A nanobody against ferrous iron transport protein A

An arginine sat among hydrophobic helix residues, next to an exposed strand, at the chosen site on ferrous iron transport protein A from Chlorobiaceae. All structures and binding outcomes here were computed, and none came from an experiment.

Target sequence: MKLSELKAGDRAEVTSVAAEPAVRRRLMDLGLVRGAKLKVLRFAPLGDPIEVNCNGMLLTMRRNEAEGITVHILAGDEGHPHGWPGFRRRHRFGKRA

Starting nanobody: QLQLQESGPGLVKPSETLSLTCTVSGGSIDLSKYYWGWIRQPPGKGLEWIGHISKSGSPEYNPSLENRVTISVDTSKNQFSLKLSSVTAADTAVYYCARGEQFEGSSILVFGYYRGQGTLVTVSS

Here is the predicted structure of the unmutated complex.
């Protein structure tokens, strides 16, 4: 299915990217490649673009650009509460500049 | 190499103003080429776009925050800032300053590839 067909909260894995060669190369350099995982966040305020999180990046693209990205939807884990079990992980390393 | 560094208080009281500064080094703030802005990640949640300065020099804000947010830039200091007024516990998050770019030949915008390490701001009494 296409990225443009997802809704907010959906998680998916990229299967192909079709775009102008220079654009596709830039997307691939940023890690938007086959196997990359993404999450649809919400509409961006700059019109009707789709806002996604991919590899820790925010990507904003128009619907027609998102039609060039083929994905398969992943089983949702949306809204799953943190459980427990009382595993606490303390991270004692200092800040780095 | 370009670096972005957040600075500001890590603890803010409810109803007060959260204020952060991003210092850019290894490159300059160029509003003709890049978008400069802020994102945040509340605990256990995804990234949320706060706002940015567009190529026109005008700020653009997430509508859910627009009445409380101000982003400004000082090119002479190579810095830009975030002010978020009237904070509540819901504003507790890791805040990142970031650079965005629009790809040549398309309207795709990328935020976050060039970003700071993030700074936790806790809103608490």
């Amino acid at each position: 299915m296409k990225l443009s067909e997802l809704k907010a909260g959906d998680r998916a894995e990229v299967t192909s990217v079709a775009a102008e060669p220079a654009v596709r190369r830039r997307l691939m350099d940023l890690g938007l490649v086959r196997g990359a995982k993404l999450k649809v966040l919400r509409f961006a305020p700059l019109g009707d673009p789709i806002e996604v999180n991919c590899n820790g990046m925010l990507l904003t693209m128009r619907r027609n650009e998102a039609e060039g990205i083929t994905v398969h939807i992943l089983a949702g884990d949306e809204g799953h509460p943190h459980g427990w079990p009382g595993f606490r992980r303390r991270h004692r390393f200092g800040k780095r500049a | 190499q370009l670096q972005l560094q957040e600075s500001g208080p890590g603890l803010v009281k409810p109803s007060e103003t959260l204020s952060l500064t991003c210092t850019v080094s290894g490159g300059s703030i160029d509003l003709s080429k890049y978008y400069w802005g802020w994102i945040r990640q509340p605990p256990g949640k995804g990234l949320e776009w706060i706002g940015h300065i567009s190529k026109s020099g005008s700020p653009e804000y997430n509508p859910s925050l627009e009445n409380r947010v101000t982003i400004s830039v000082d090119t002479s200091k190579n810095q830009f800032s975030l002010k978020l007024s009237s904070v509540t516990a819901a504003d507790t998050a890791v805040y990142y300053c970031a650079r965005g770019e629009q790809f040549e030949g398309s309207s795709i915008l990328v935020f976050g590839y060039y970003r700071g390490q993030g700074t936790l701001v806790t809103v608490s009494s």

Numbering ran sequentially along each chain, not by an antibody scheme, and every position above 100 belonged to the binder. Its CDR3 loop made most of the starting contacts. Glu101 formed a salt bridge with that arginine, target Arg26, while Leu109 and Phe111 paired backbone to backbone with target Thr60 and Leu58. Each mutant was made from and compared with the baseline, the best design up to that point.

F103I+F111L greatly improved predicted binding and became the baseline. Ile103 kept the phenylalanine's contacts with target Val23, Arg26 and Leu27 but lost Leu30, while Leu111 preserved the backbone hydrogen bond. Binder Leu47 and Ser106 gained contacts with target Asn53 and Val23, respectively. Smaller side chains may have let the loop settle better, though neither mutation was isolated.

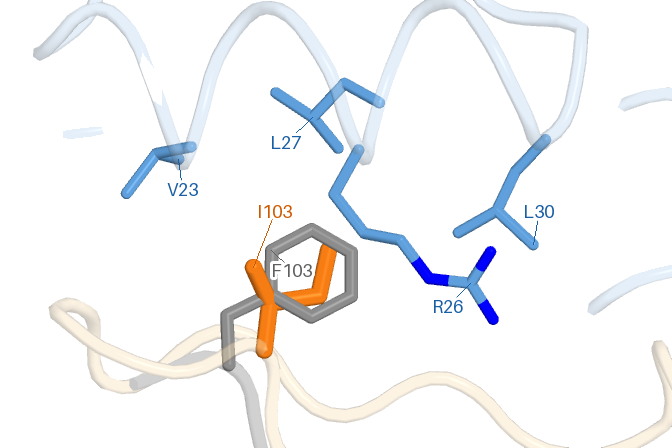
F103I beside target Val23, Arg26, Leu27 and Leu30, with the old side chain gray, the new one orange and the target blue. Here and below, any dashes link polar atoms that lie close in one sampled model; the text follows the consensus of the predictions, so the two can differ.

K33D+S54Y+P59T+I103F reduced predicted binding. The first three positions, in CDR1 and CDR2, made no lasting target contact. Phe103 reached target Leu30 again, and Ser106 traded target Val23 for a hydrogen bond to Glu65. Touching more of the helix did not ensure a better design.

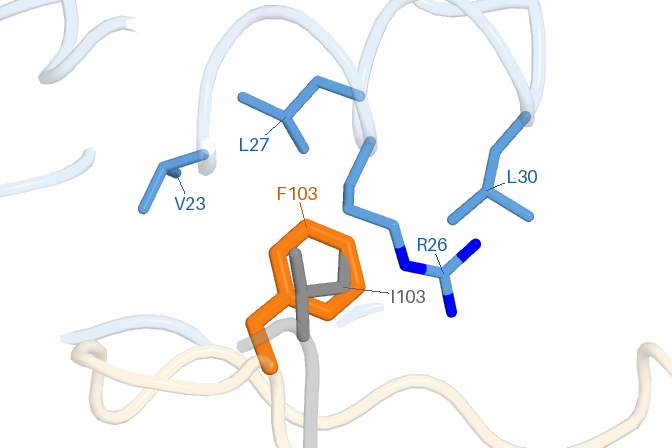
I103F with target Val23, Arg26, Leu27 and Leu30, the old binder overlaid on the new pose.

With Y35L+S54G+E104R+V110A, predicted binding improved, and all four mutations were carried forward. Val110 had rested against target Leu30, Met57 and Leu59, which alanine only grazed. Position 104 still just brushed target Val23, and binder positions 35 and 54 stayed out of steady contact. Less bulk at 110 may have eased the fit, but the contacts did not establish a cause.

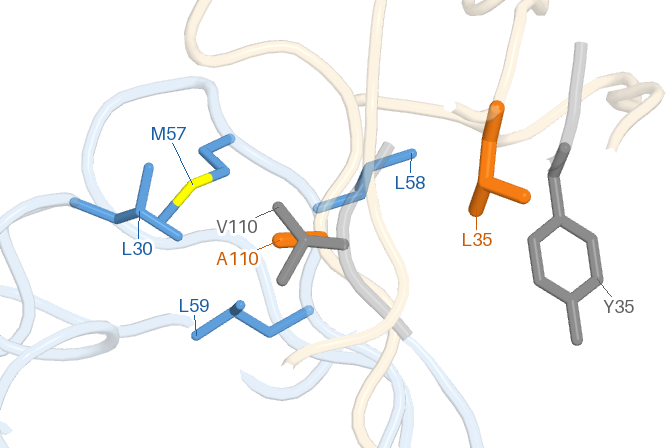
V110A and Y35L with target Leu30, Met57, Leu58 and Leu59.

S32N+P59T left predicted binding essentially unchanged, and the baseline stayed. Neither the CDR1 nor the CDR2 position engaged the target steadily, before or after.

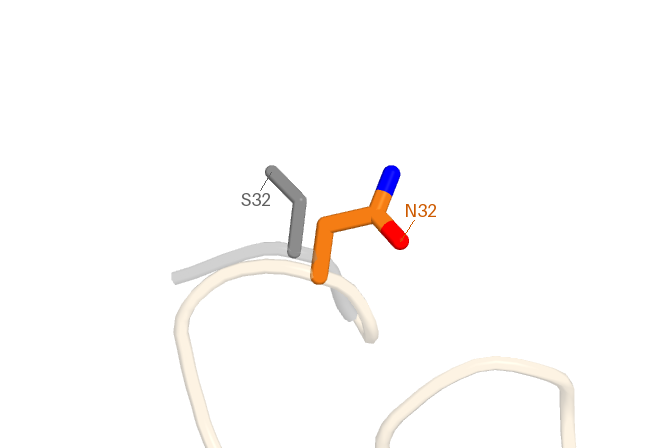
S32N, with no target residue near enough to draw.

Predicted binding was sharply reduced by S107N+L111S. Asn107 still lay against target Arg62 and kept a backbone hydrogen bond with Glu65, but lost serine's additional bond to that glutamate. Ser111 retained the strand pairing, so any cost there may have come from replacing a hydrophobic side chain with a small polar one.

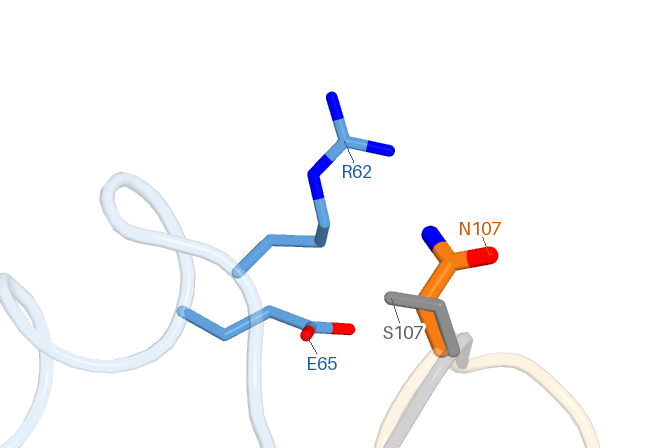
S107N beside target Arg62 and Glu65.

S106T+I108L+A110R+G112S greatly reduced predicted binding, and the nanobody could not be placed reliably. In the baseline, Ile108 had nestled against target Leu27, Met61 and Glu65, and Ala110 had faced hydrophobic residues. A long, charged arginine plausibly suited that spot poorly, although the other mutations could have contributed.

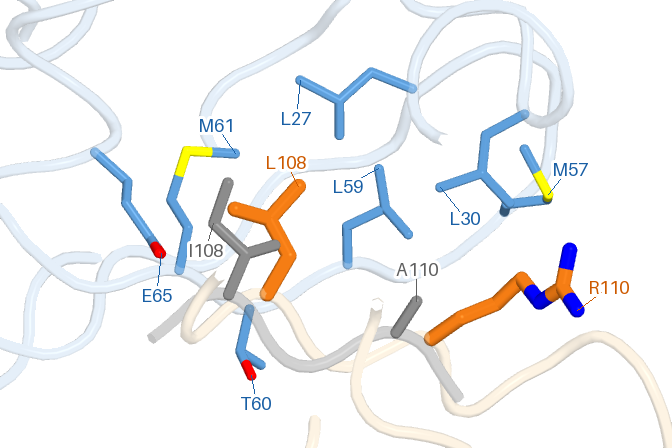
I108L and A110R with target Leu27, Leu30, Met57, Leu59 and Met61.

For S32N+L109I, predicted binding was about the same, so neither mutation was kept. Binder position 32 again made no steady contact, and Ile109 held leucine's hydrogen bond to target Thr60. Because that bond used backbone atoms, a similar side chain could presumably serve equally well.

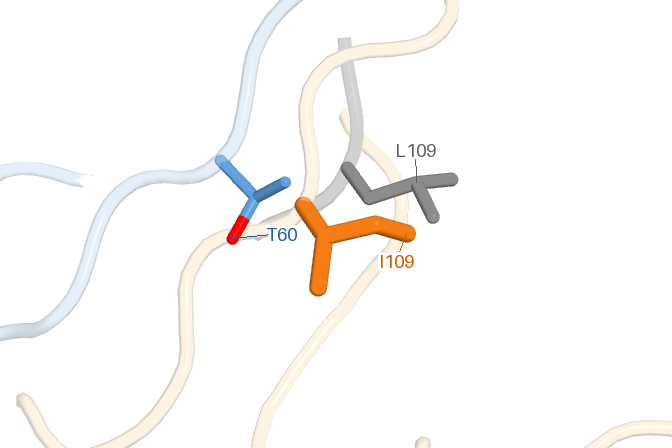
L109I beside target Thr60.

S107Y+Y113L strongly reduced predicted binding. Tyr107 lost serine's extra hydrogen bond to target Glu65. Tyr113 had covered target Leu30 and Met57, whereas the shorter leucine scarcely reached Leu30. Either the polar or the hydrophobic loss could have mattered.

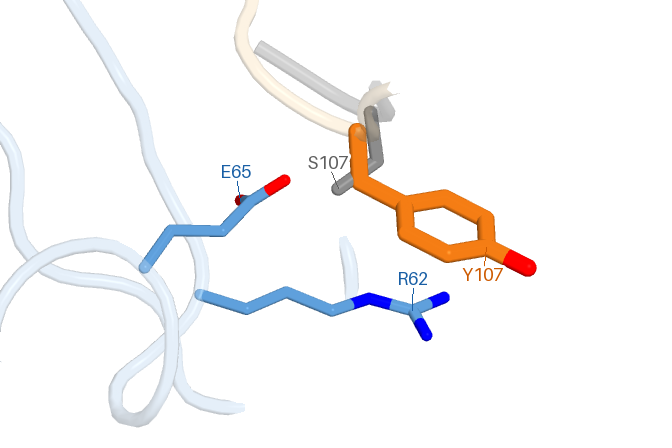
S107Y beside target Arg62 and Glu65.

After L109M+L111Y, predicted binding was much reduced. Both backbone bonds survived and Tyr111 added packing against target Leu58, but the pose shifted and binder framework residue Leu47 left target Gly56. Accommodating the ring may have cost more than its contact returned.

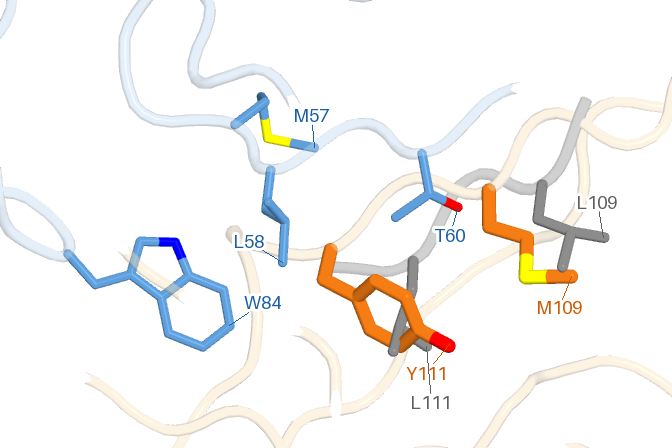
L111Y and L109M with target Met57, Leu58, Thr60 and Trp84.

L35Y+Q102E+I103F+R104E reduced predicted binding by a wide margin. Phe103 touched the same residues as Ile103, which in this baseline also reached target Leu30. Gains included a backbone hydrogen bond between Glu102 and target Arg26, but binder Leu47 lost target Leu58 and Ser106 lost target Val23. The ring or the added negative charge may have been responsible.

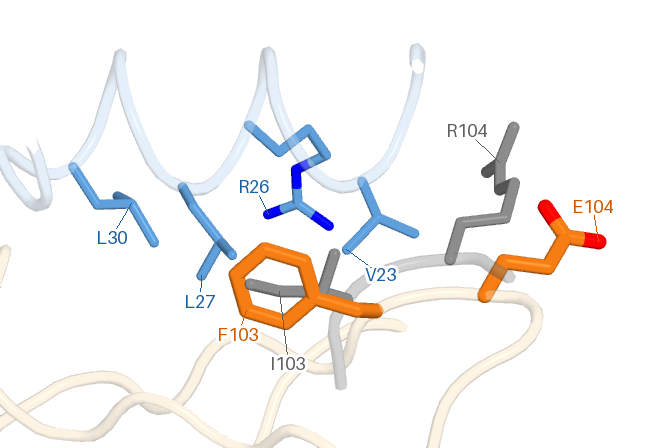
I103F and R104E with target Val23, Arg26, Leu27 and Leu30.

Predicted binding was greatly reduced for S106G+Y113W, which gave no trustworthy pose. Glycine removed the side chain that had met target Val23 and may have loosened the loop. Tryptophan may have been too large for tyrosine's place on target Leu30 and Met57.

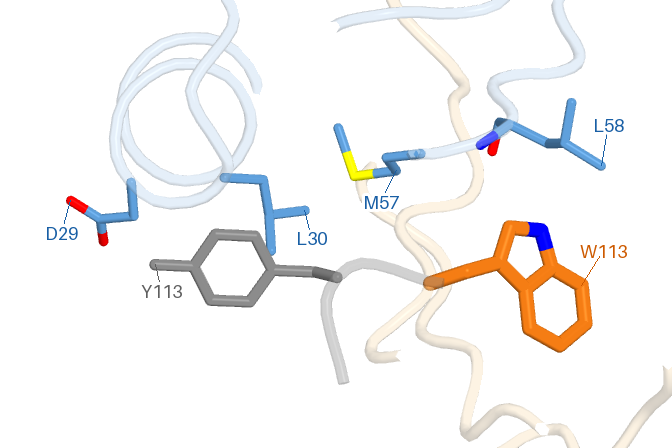
Y113W overlaid on the earlier pose, with target Asp29, Leu30, Met57 and Leu58.

S107R+I108T reduced predicted binding. Arg107 brought a positive charge close to target Arg62, a likely repulsion, and gave up serine's extra bond to Glu65. Thr108 kept target Meta61's company but no longer packed against Leu27 or Glu65. New hydrogen bonds from Thr108 and Ser106 to that glutamate apparently did not compensate.

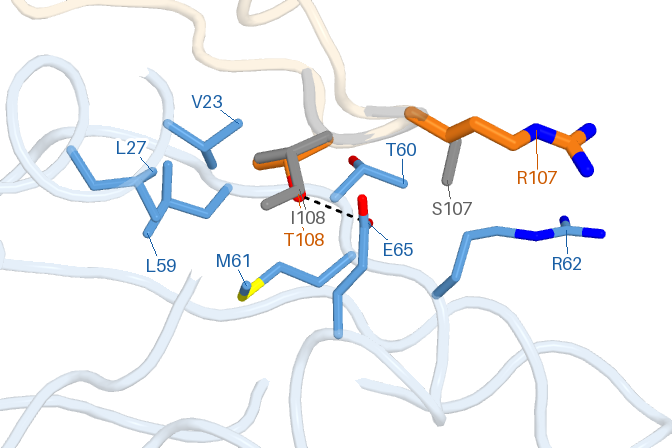
I108T and S107R with target Leu27, Met61, Arg62 and Glu65.

With G57R+S58R+P59T+L111Y, predicted binding was reduced. The three CDR2 positions made no persistent contact. Tyr111 again leaned on target Leu58 while binder Leu47 lost its contact there, suggesting that the ring competed with the framework for space.

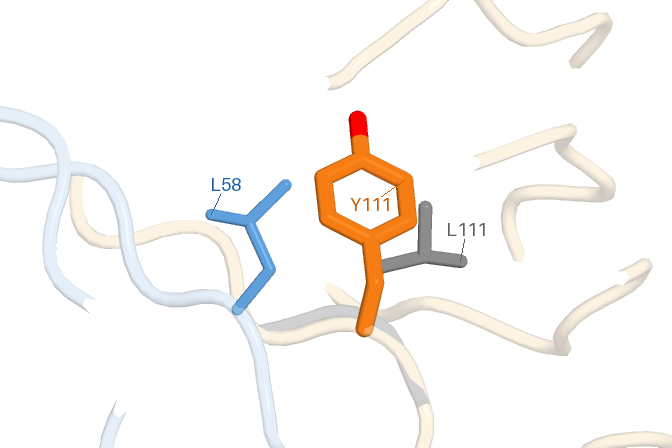
L111Y beside target Leu58.

E101F+I103E+R104E+L109W severely reduced predicted binding and left the pose uncertain. Phe101 could not form the salt bridge with target Arg26, and Glu103 put a charge where isoleucine had met a largely hydrophobic helix face. Both were plausible costs, inseparable from the charge reversal at 104 and the added bulk at 109.

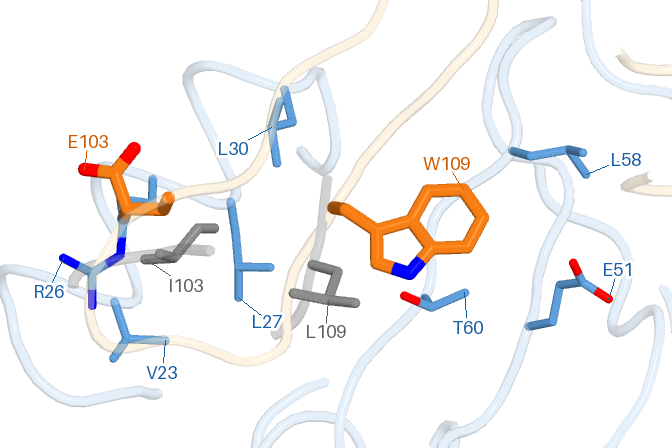
I103E and L109W with target Val23, Arg26, Leu27, Leu30, Leu58 and Thr60.

R104G+I108L+L111I+Y113A left predicted binding much reduced. Leu108 kept isoleucine's partners, Ile111 kept the strand pairing, and position 104 remained peripheral. The clearest loss was at Ala113, which only skimmed target Leu30 and Met57, again suggesting a role for the tyrosine ring. Ser106 also slipped off target Val23.

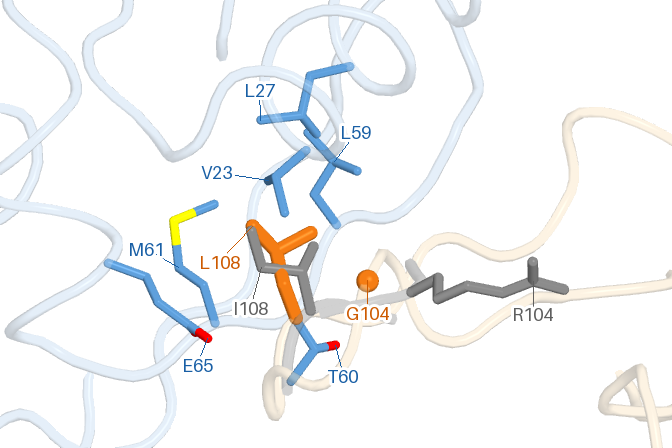
I108L and R104G with target Val23, Leu27, Met61 and Glu65.

Predicted binding was reduced by G54Y+S56G+I103F+A110V. Neither CDR2 position engaged the target. Val110 regained target Leu30, Met57 and Leu59, but Phe103 lost target Val23 and binder Leu47 lost target Leu58. Added bulk in the loop may have disturbed packing on either side.

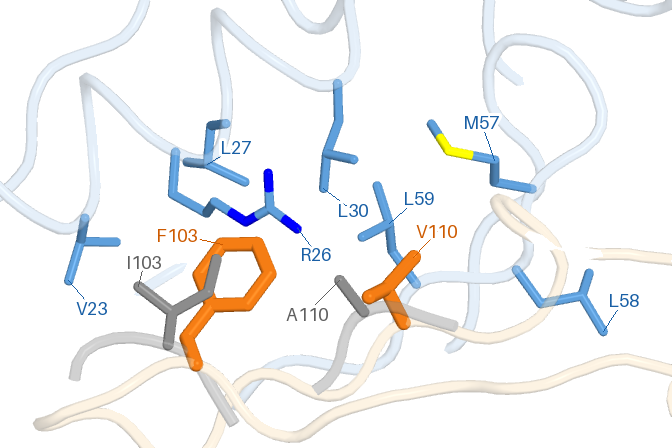
I103F and A110V with target Val23, Arg26, Leu30, Met57 and Leu59.

A110V+L111F sharply reduced predicted binding. Val110 made fuller contact than alanine with target Leu30, Met57 and Leu59, and Phe111 kept the backbone bond to target Leu58. The contacts did not explain the drop, though it matched the other results with rings at 111.

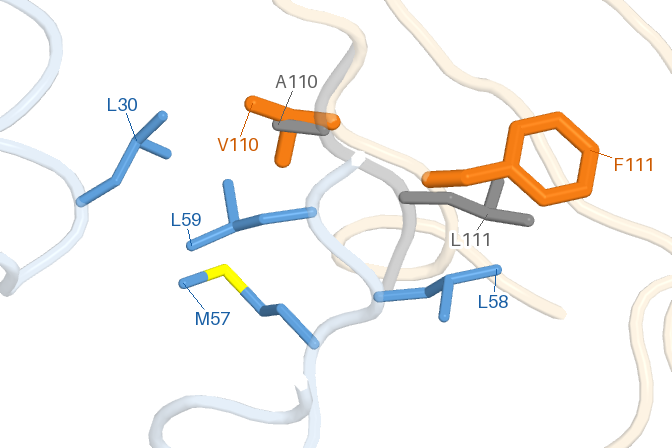
A110V and L111F with target Leu30, Met57, Leu58 and Leu59.

The best design overall carried Y35L+S54G+F103I+E104R+V110A+F111L. Its predicted binding was greatly improved over the start, and its interface was modelled with confidence.

Final sequence: QLQLQESGPGLVKPSETLSLTCTVSGGSIDLSKYLWGWIRQPPGKGLEWIGHIGKSGSPEYNPSLENRVTISVDTSKNQFSLKLSSVTAADTAVYYCARGEQIRGSSILALGYYRGQGTLVTVSS

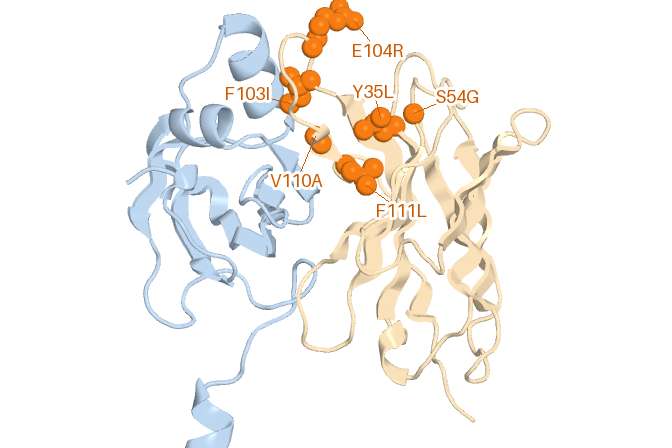
The final complex, with the target pale blue, the binder pale orange and side chains that differ from the start as orange spheres.

The predictions favored a CDR3 that paired with the target strand through the backbones of 109 and 111, with leucine or isoleucine at 109, leucine at 111 and a small alanine between them. Binder framework residues Ile39, Leu47 and Trp49 gathered around target Leu58. Toward the helices, the favored design offered acidic Glu101 to target Arg26, aliphatic Ile103 and Ile108 to the hydrophobic surface, and small Ser106 and Ser107 to target Val23 and Glu65, while Tyr113 covered target Leu30 and Met57. Although mutations always came in groups, the predictions argued against rings at 103 or 111, charge at 103 or 110, larger residues at 107, and replacing Tyr113.